Fitting a nanobody to a helix-turn-helix regulator

How does a protein grip a surface where charged side chains crowd around a small hydrophobic patch? On our target, a helix-turn-helix transcriptional regulator from Bacillaceae, helices bearing glutamate and arginine flank a short glycine-methionine-isoleucine loop. A binder must make up for the water it strips from any polar group it covers.

The target sequence is: MKKDKTLYAGEAIRRLREAQGMIQEELAHYSKLDRSFISDLERNVKTPSLSTIFKLAKGLKMEPEEVVKEIKKDNPDFDSNFEKEKDRSP

The starting nanobody is: EVQLVESGGGLVQPGGSLRLSCAASGFTFSSYTMHWVRQAPGKGLEWIGRIDPGGSTKYAPSLKSLVTISRDNSKNTLYLQMNSLRAEDTATYYCVRASRPGSSDSSDHWGQGTTVTVSS

Backbone model:
């Protein structure tokens, strides 16, 4: 697995959906995405585009930035790289 | 352990009515949003609707006039009332507890399903 090249959004999307009390079929209905595509996203088979994040946010009754914030929690290599780069800055 | 056991399926005539039950155990039933989902033979999963802890319901628009979801928290039981049944309602019906983030119970829980056959 190439963790430096892959953003893992699936568990975050699933947690956000669960926080709204939704199952995949309900989220599919409100986000205007196929249920199979949501399943692929949640299993990390596919990575969401920015457009997909906006559709998910609409379906989740959330702001897009909150969806991104939750995704960030599952990508500590992203945070570690940011922190290491910041430490190297004069 | 979380358990969801659906019952009440069977053979029913077109135009008939049927009430499905889902017996829940192993968790605080009254605090969870509960859903019904079905899968017709050879088809994908179809969301039917949900009922929140406070009793508020939402339904798939195509089924809204045909189904009613209710719950009895004193009996830990979820219900699906179906009316005006047609052949396309033939499916396996699943009770689903939506999981909540941040709990040790981090996955949706599905019952084994109960089969409804609408014969014409």
């Amino acid at each position: 697995m190439k963790k430096d090249k892959t953003l893992y959004a699936g568990e975050a999307i699933r947690r956000l959906r669960e926080a709204q009390g939704m199952i995949q079929e309900e989220l599919a209905h409100y986000s205007k995405l196929d249920r199979s595509f949501i399943s692929d996203l949640e299993r990390n088979v596919k990575t969401p585009s920015l457009s997909t994040i906006f559709k998910l946010a609409k379906g989740l009754k959330m702001e897009p930035e909150e969806v991104v914030k939750e995704i960030k929690k599952d990508n500590p290599d992203f945070d570690s790289n940011f922190e290491k780069e910041k430490d190297r800055s004069p | 352990e979380v358990q969801l056991v659906e019952s009440g399926g069977g053979l029913v005539q077109p135009g008939g009515s049927l009430r499905l039950s889902c017996a829940a155990s192993g968790f605080t039933f009254s605090s969870y949003t509960m859903h019904w989902v079905r899968q017709a033979p050879g088809k994908g999963l179809e969301w039917i609707g949900r009922i929140d802890p406070g009793g508020s319901t939402k339904y798939a628009p195509s089924l809204k006039s045909l189904v009613t979801i209710s719950r009895d928290n004193s009996k830990n039981t979820l219900y699906l009332q179906m009316n005006s049944l047609r052949a396309e309602d033939t499916a396996t019906y699943y009770c689903v507890r939506a999981s909540r983030p941040g709990s040790s119970d981090s996955s949706d829980h599905w019952g084994q399903g109960t089969t409804v056959t609408v014969s014409s």

The structures and binding effects described here may be plausible, but all are computed and none is measured. Residues are numbered sequentially along each chain, with no antibody scheme. Swaps are always in the nanobody, and each mutant is compared with the current lead, initially the starting design.

What does A98D do in CDR3, the third binding loop? It is predicted to be deleterious. Alanine grazes target G21, M22 and I23, while the aspartate mutant has no reliable pose. A charge may be hard to accommodate against this mostly nonpolar loop.

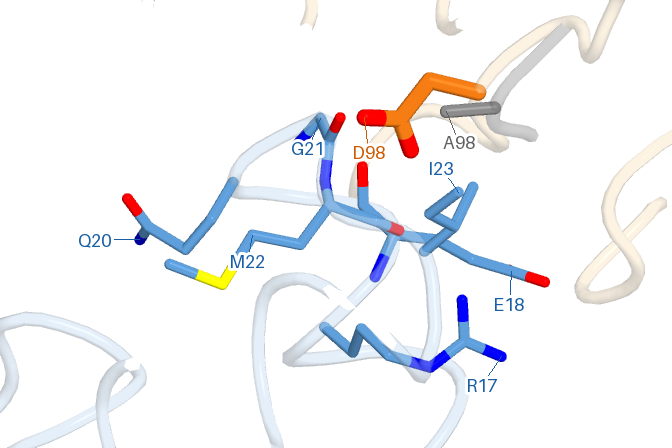
A98D laid onto the earlier pose, with the old side chain gray, the new one orange, and target residues including G21, M22 and I23 blue. Only one of the repeated predictions is pictured each time, with dashes for its possible hydrogen bonds; the text counts only contacts that most of the models share.

How about two aromatic rings, T33H+A98F? This mutant ranks lower. T33, in CDR1, rests against target G21, which A98 also borders. With both enlarged, the nanobody cannot be placed convincingly, and either ring could be crowding the loop.

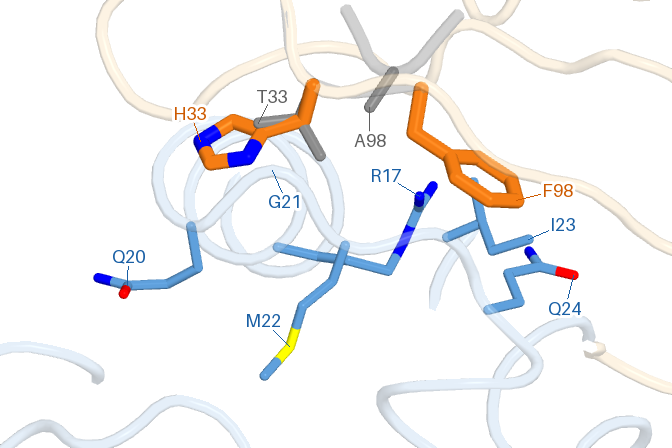
T33H+A98F laid onto the earlier pose, near target G21, M22 and I23.

Does valine suit the same spot, as A98V? It is expected to hurt. Alanine's light contacts give way to an uncertain pose. Since valine adds branching without charge, shape probably matters here.

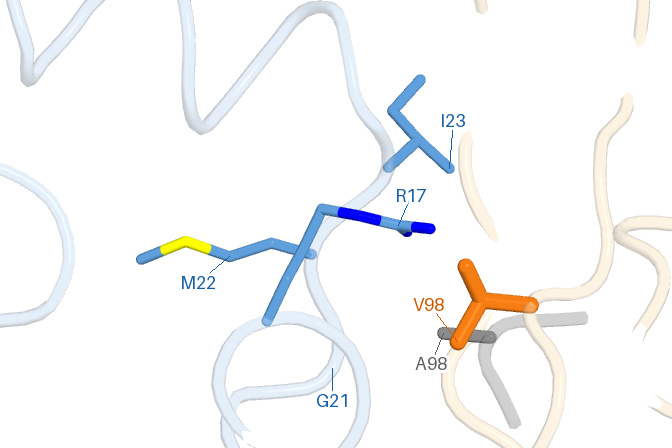
A98V beside target R17, G21, M22 and I23.

What happens with H35R in CDR1? It ranks lower. Histidine hydrogen-bonds to the backbone of target G21 and lies against M22 and I23. The mutant has no dependable pose, perhaps because arginine is too long to reproduce that fit.

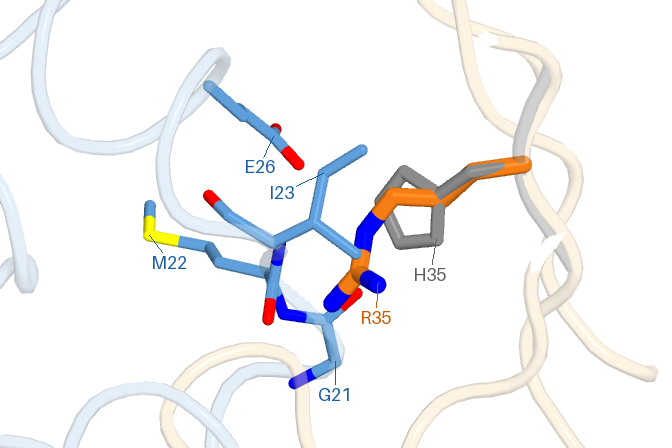
H35R laid onto the earlier pose, with target G21, M22, I23 and E26.

And H35Y+S99H? The pair is predicted to be deleterious. It replaces both the histidine on the target loop and a CDR3 serine touching target E18, leaving no clear binding arrangement. Both side chains grow, and either could be responsible.

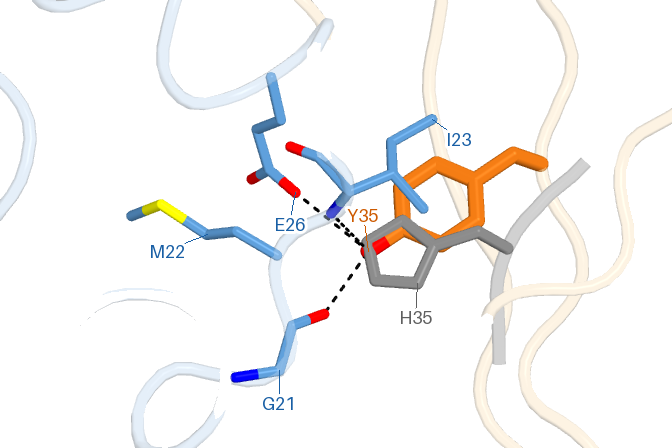
H35Y with target G21, M22, I23 and E26.

How does R50K+P101N fare? It is predicted to be neutral, so the starting design stays. In CDR2, lysine preserves arginine's salt bridge to target E26 and its hydrogen bond to the backbone of target Q20. Asparagine gives up proline's packing against target E18 and A19, while binder K58 picks up target Y30, possibly offsetting the loss.

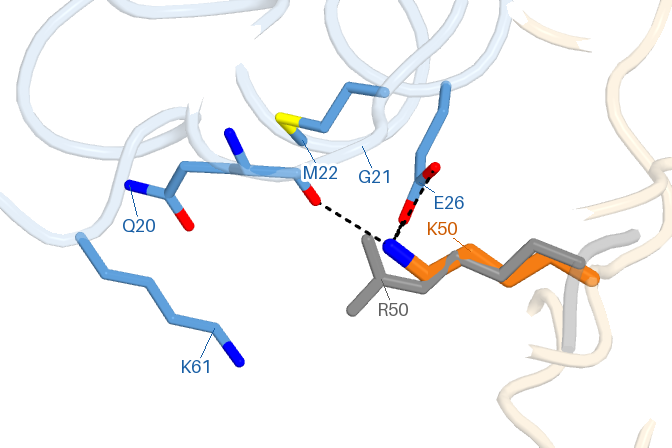
R50K among target residues including Q20, E26 and K61.

What of two glycines in CDR3, P101G+S107G? This mutant ranks higher and becomes the current lead. Position 101 trades proline's packing for a backbone hydrogen bond to target E18. Position 107, previously without a lasting contact, now brushes target R14. Added flexibility may let the loop settle, though neither swap is tested alone.

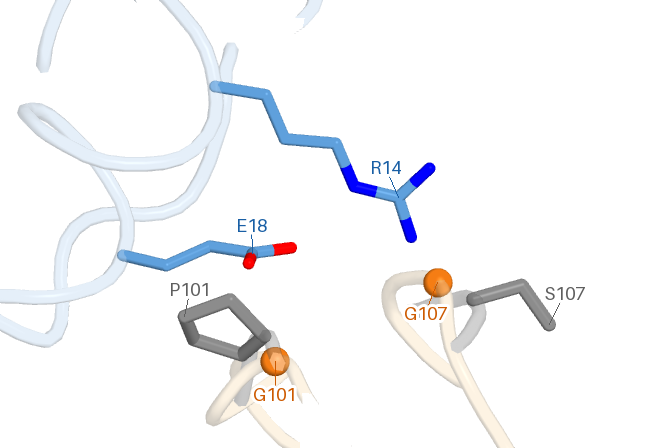
P101G+S107G near target R14 and E18, with the old binder laid onto the new pose.

Where does a further glycine, S99G, leave things? It is expected to help, and it is carried forward. Serine's hydrogen bond to target E18 disappears, leaving only a faint contact. However, the backbone of binder G107 now bonds to that glutamate, and binder D108 bonds to the backbone of target Q24. Removing one side chain seems to position its neighbors better.

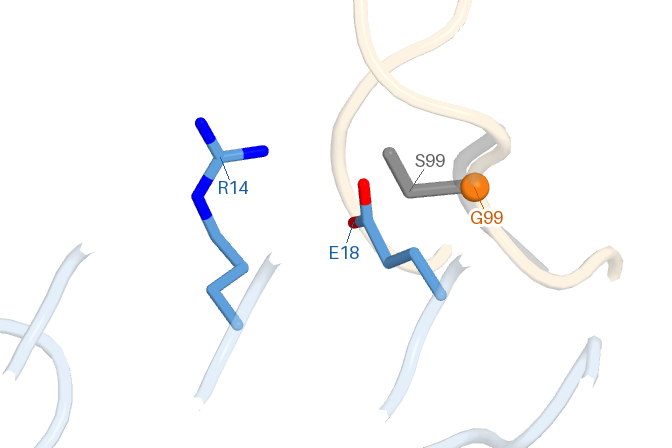
S99G with target R14 and E18.

What follows from T33Q+R97E? The mutant ranks far lower. In the current lead, T33 sits against target G21 and CDR3's R97 skims target I23. Afterward, no trustworthy pose emerges. Crowding at 33 or a charge reversal near an acidic surface could be to blame.

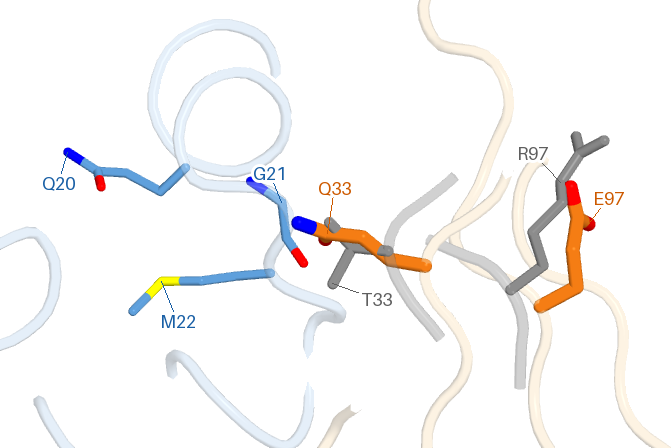
T33Q+R97E with target Q20, G21 and M22.

How do rings in CDR3 perform, with G99H+D108Y? They are predicted to be strongly deleterious. G99 only grazes target E18, but D108 forms a salt bridge with target R17, bonds to the Q24 backbone and touches I23. Tyrosine cannot supply that charge, histidine may obstruct the loop, and the mutant's placement is unresolved.

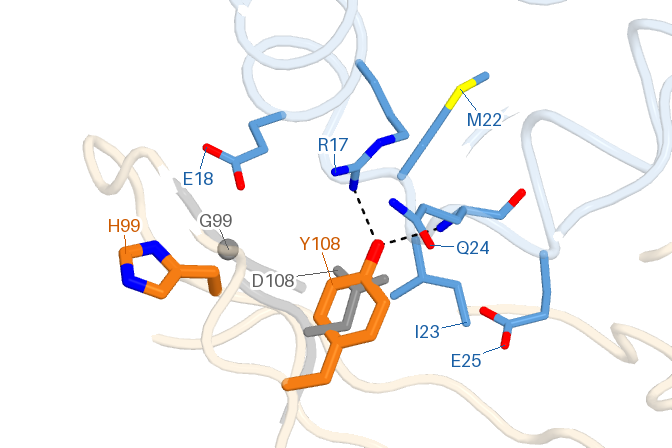
G99H+D108Y with target residues including R17, E18, I23 and Q24.

What about S106R+D108A? This pair is expected to hurt. Serine's hydrogen bond to target R14 gives way to contact between two positively charged arginines. Alanine removes aspartate's unfavorable proximity to target E18 and E25, but also its salt bridge and hydrogen bond. Both swaps plausibly carry a cost.

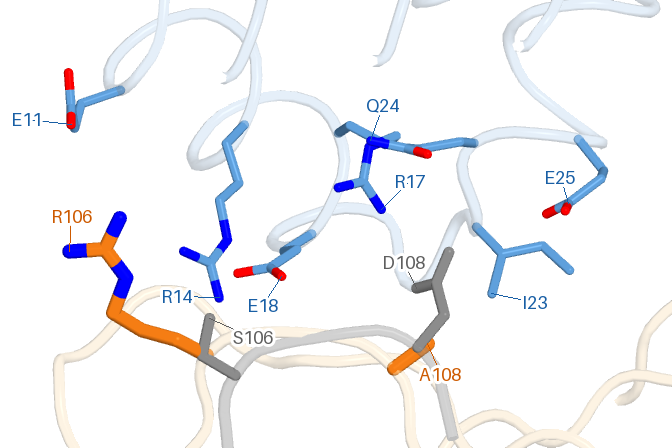
S106R+D108A with target residues including R14, R17, E18 and Q24.

Does R97Y+S106Q change the picture? It ranks lower. Tyrosine, like arginine, hardly reaches target I23, and glutamine loses serine's hydrogen bond to target R14. Binder A98 shifts from target G21 to I23, while binder G101 and G107 both lose their backbone bonds to target E18. That suggests a wider disturbance of CDR3.

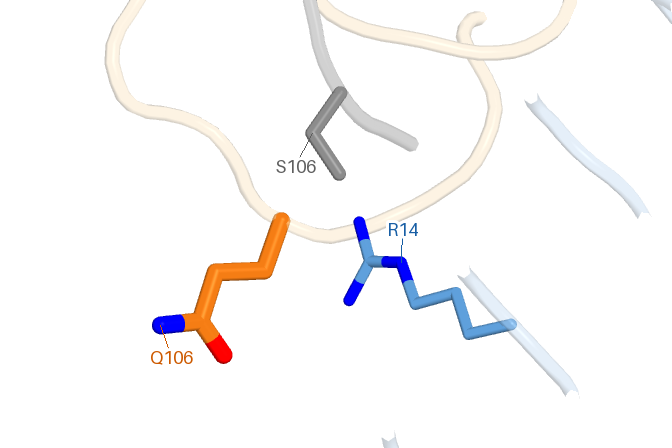
S106Q beside target R14, with the old binder laid onto the new pose.

What does A98F do alone in the current lead? It is expected to hurt badly. Alanine rests on target G21, whereas phenylalanine spreads across target E18, G21 and M22. Binder Y59, P61 and R100 gain contacts too, but T33, H35 and S106 lose theirs with target G21, E26 and R14, respectively. The ring may wedge the interface out of position, so extra contact need not mean a better fit.

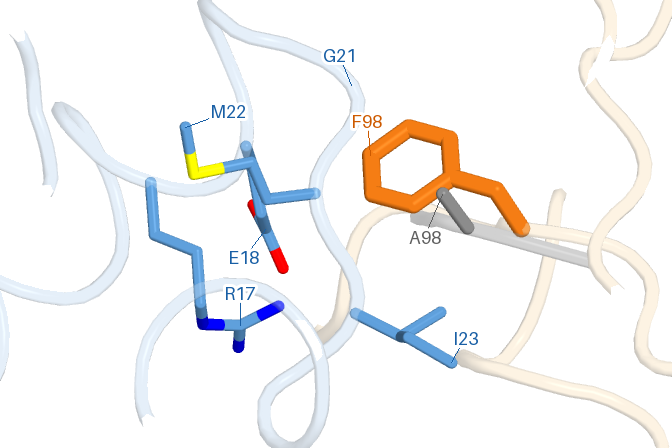
A98F with target R17, E18, G21, M22 and I23.

How does R100L+G101P compare? It is predicted to be beneficial and becomes the current lead. Position 100 only skims target E18 with either side chain. The returning proline exchanges glycine's hydrogen bond for packing along target R15, E18 and A19. Proline may suit a loop that now has glycines at 99 and 107, although its effect is not separated from leucine's.

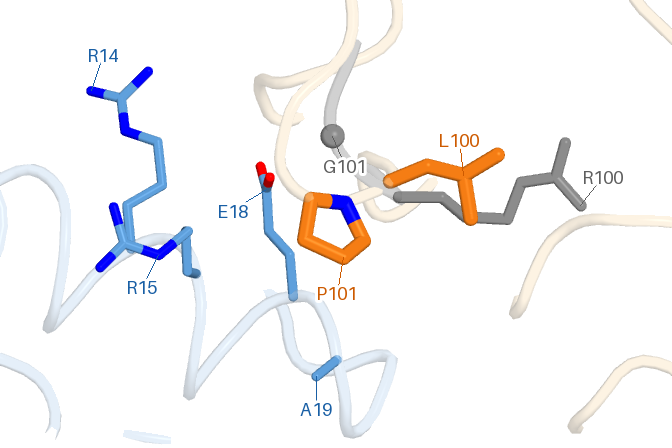
R100L+G101P with target R14, R15, E18 and A19.

And R97Y+L100R? The mutant ranks higher, and both swaps are kept. Positions 97 and 100 remain on the fringes of target I23 and E18. Binder A98 moves from target G21 to I23, while binder T33 and H35 let go of target G21 and M22, respectively. These contacts do not readily explain the gain.

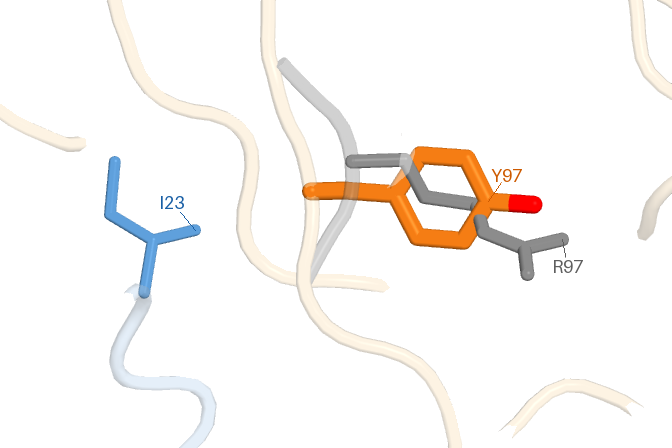
R97Y beside target I23.

What comes of R50T+V96Y? It ranks far lower. R50 holds target E26 and the Q20 backbone, and V96 nestles against target I23, but the mutant finds no convincing pose. Threonine lacks arginine's reach and charge, and tyrosine may be too bulky, so either could contribute.

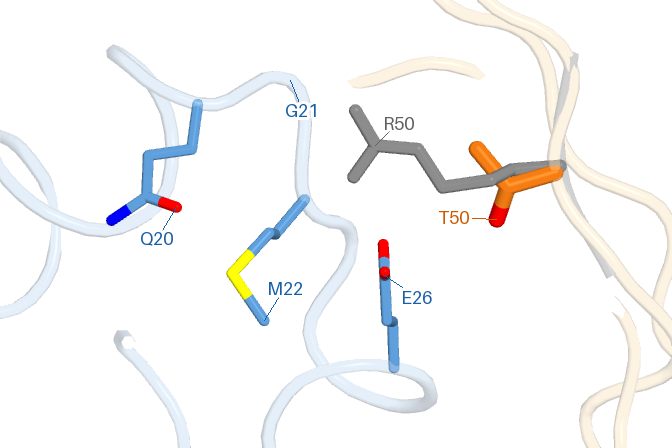
R50T laid onto the earlier pose, with target Q20, G21, M22 and E26.

The best design overall differs from the start by R97Y+S99G+S107G and ranks far higher, with a confidently predicted interface.

Its sequence is: EVQLVESGGGLVQPGGSLRLSCAASGFTFSSYTMHWVRQAPGKGLEWIGRIDPGGSTKYAPSLKSLVTISRDNSKNTLYLQMNSLRAEDTATYYCVYAGRPGSSDSGDHWGQGTTVTVSS

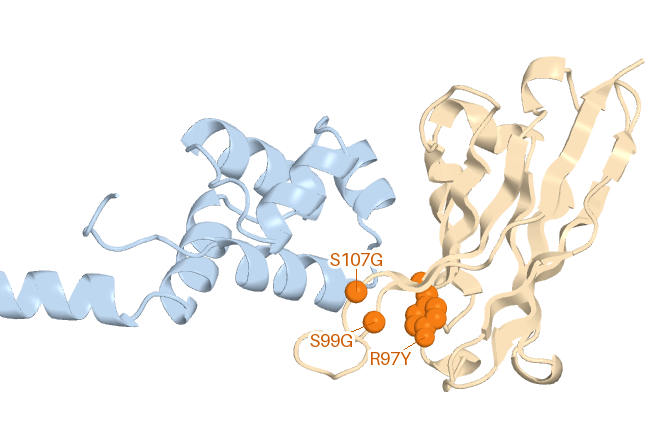
The whole final complex, with the target pale blue, the binder pale orange and the changes R97Y+S99G+S107G marked as orange spheres.

For this target, the predictions favor a binder that closely surrounds the loop. Binder H35 bonds to the backbone of target G21 and joins W47, V96, A98 and D108 around target I23. The framework contributes too, with V37, L45 and W47 lying against target E25, and W47 extending to target E26, H29 and Y30.

They also favor complementary charges on either side: a long, positive side chain at binder position 50 for target E26, and aspartate at 108 for target R17. In CDR3, the preferred combination is glycine at 99 and 107 with proline at 101 and serine at 106, where S106 and the G107 backbone both bond to target E18. Tyrosine at 97 is less certain, since it appears in both a lower-ranked and a higher-ranked pair.

The predictions argue against enlarging A98 or replacing H35 with a longer side chain. On the weaker evidence of paired swaps, they also discourage added bulk at 33, 96, 99 and 106, and removing the charge at 50 or 108.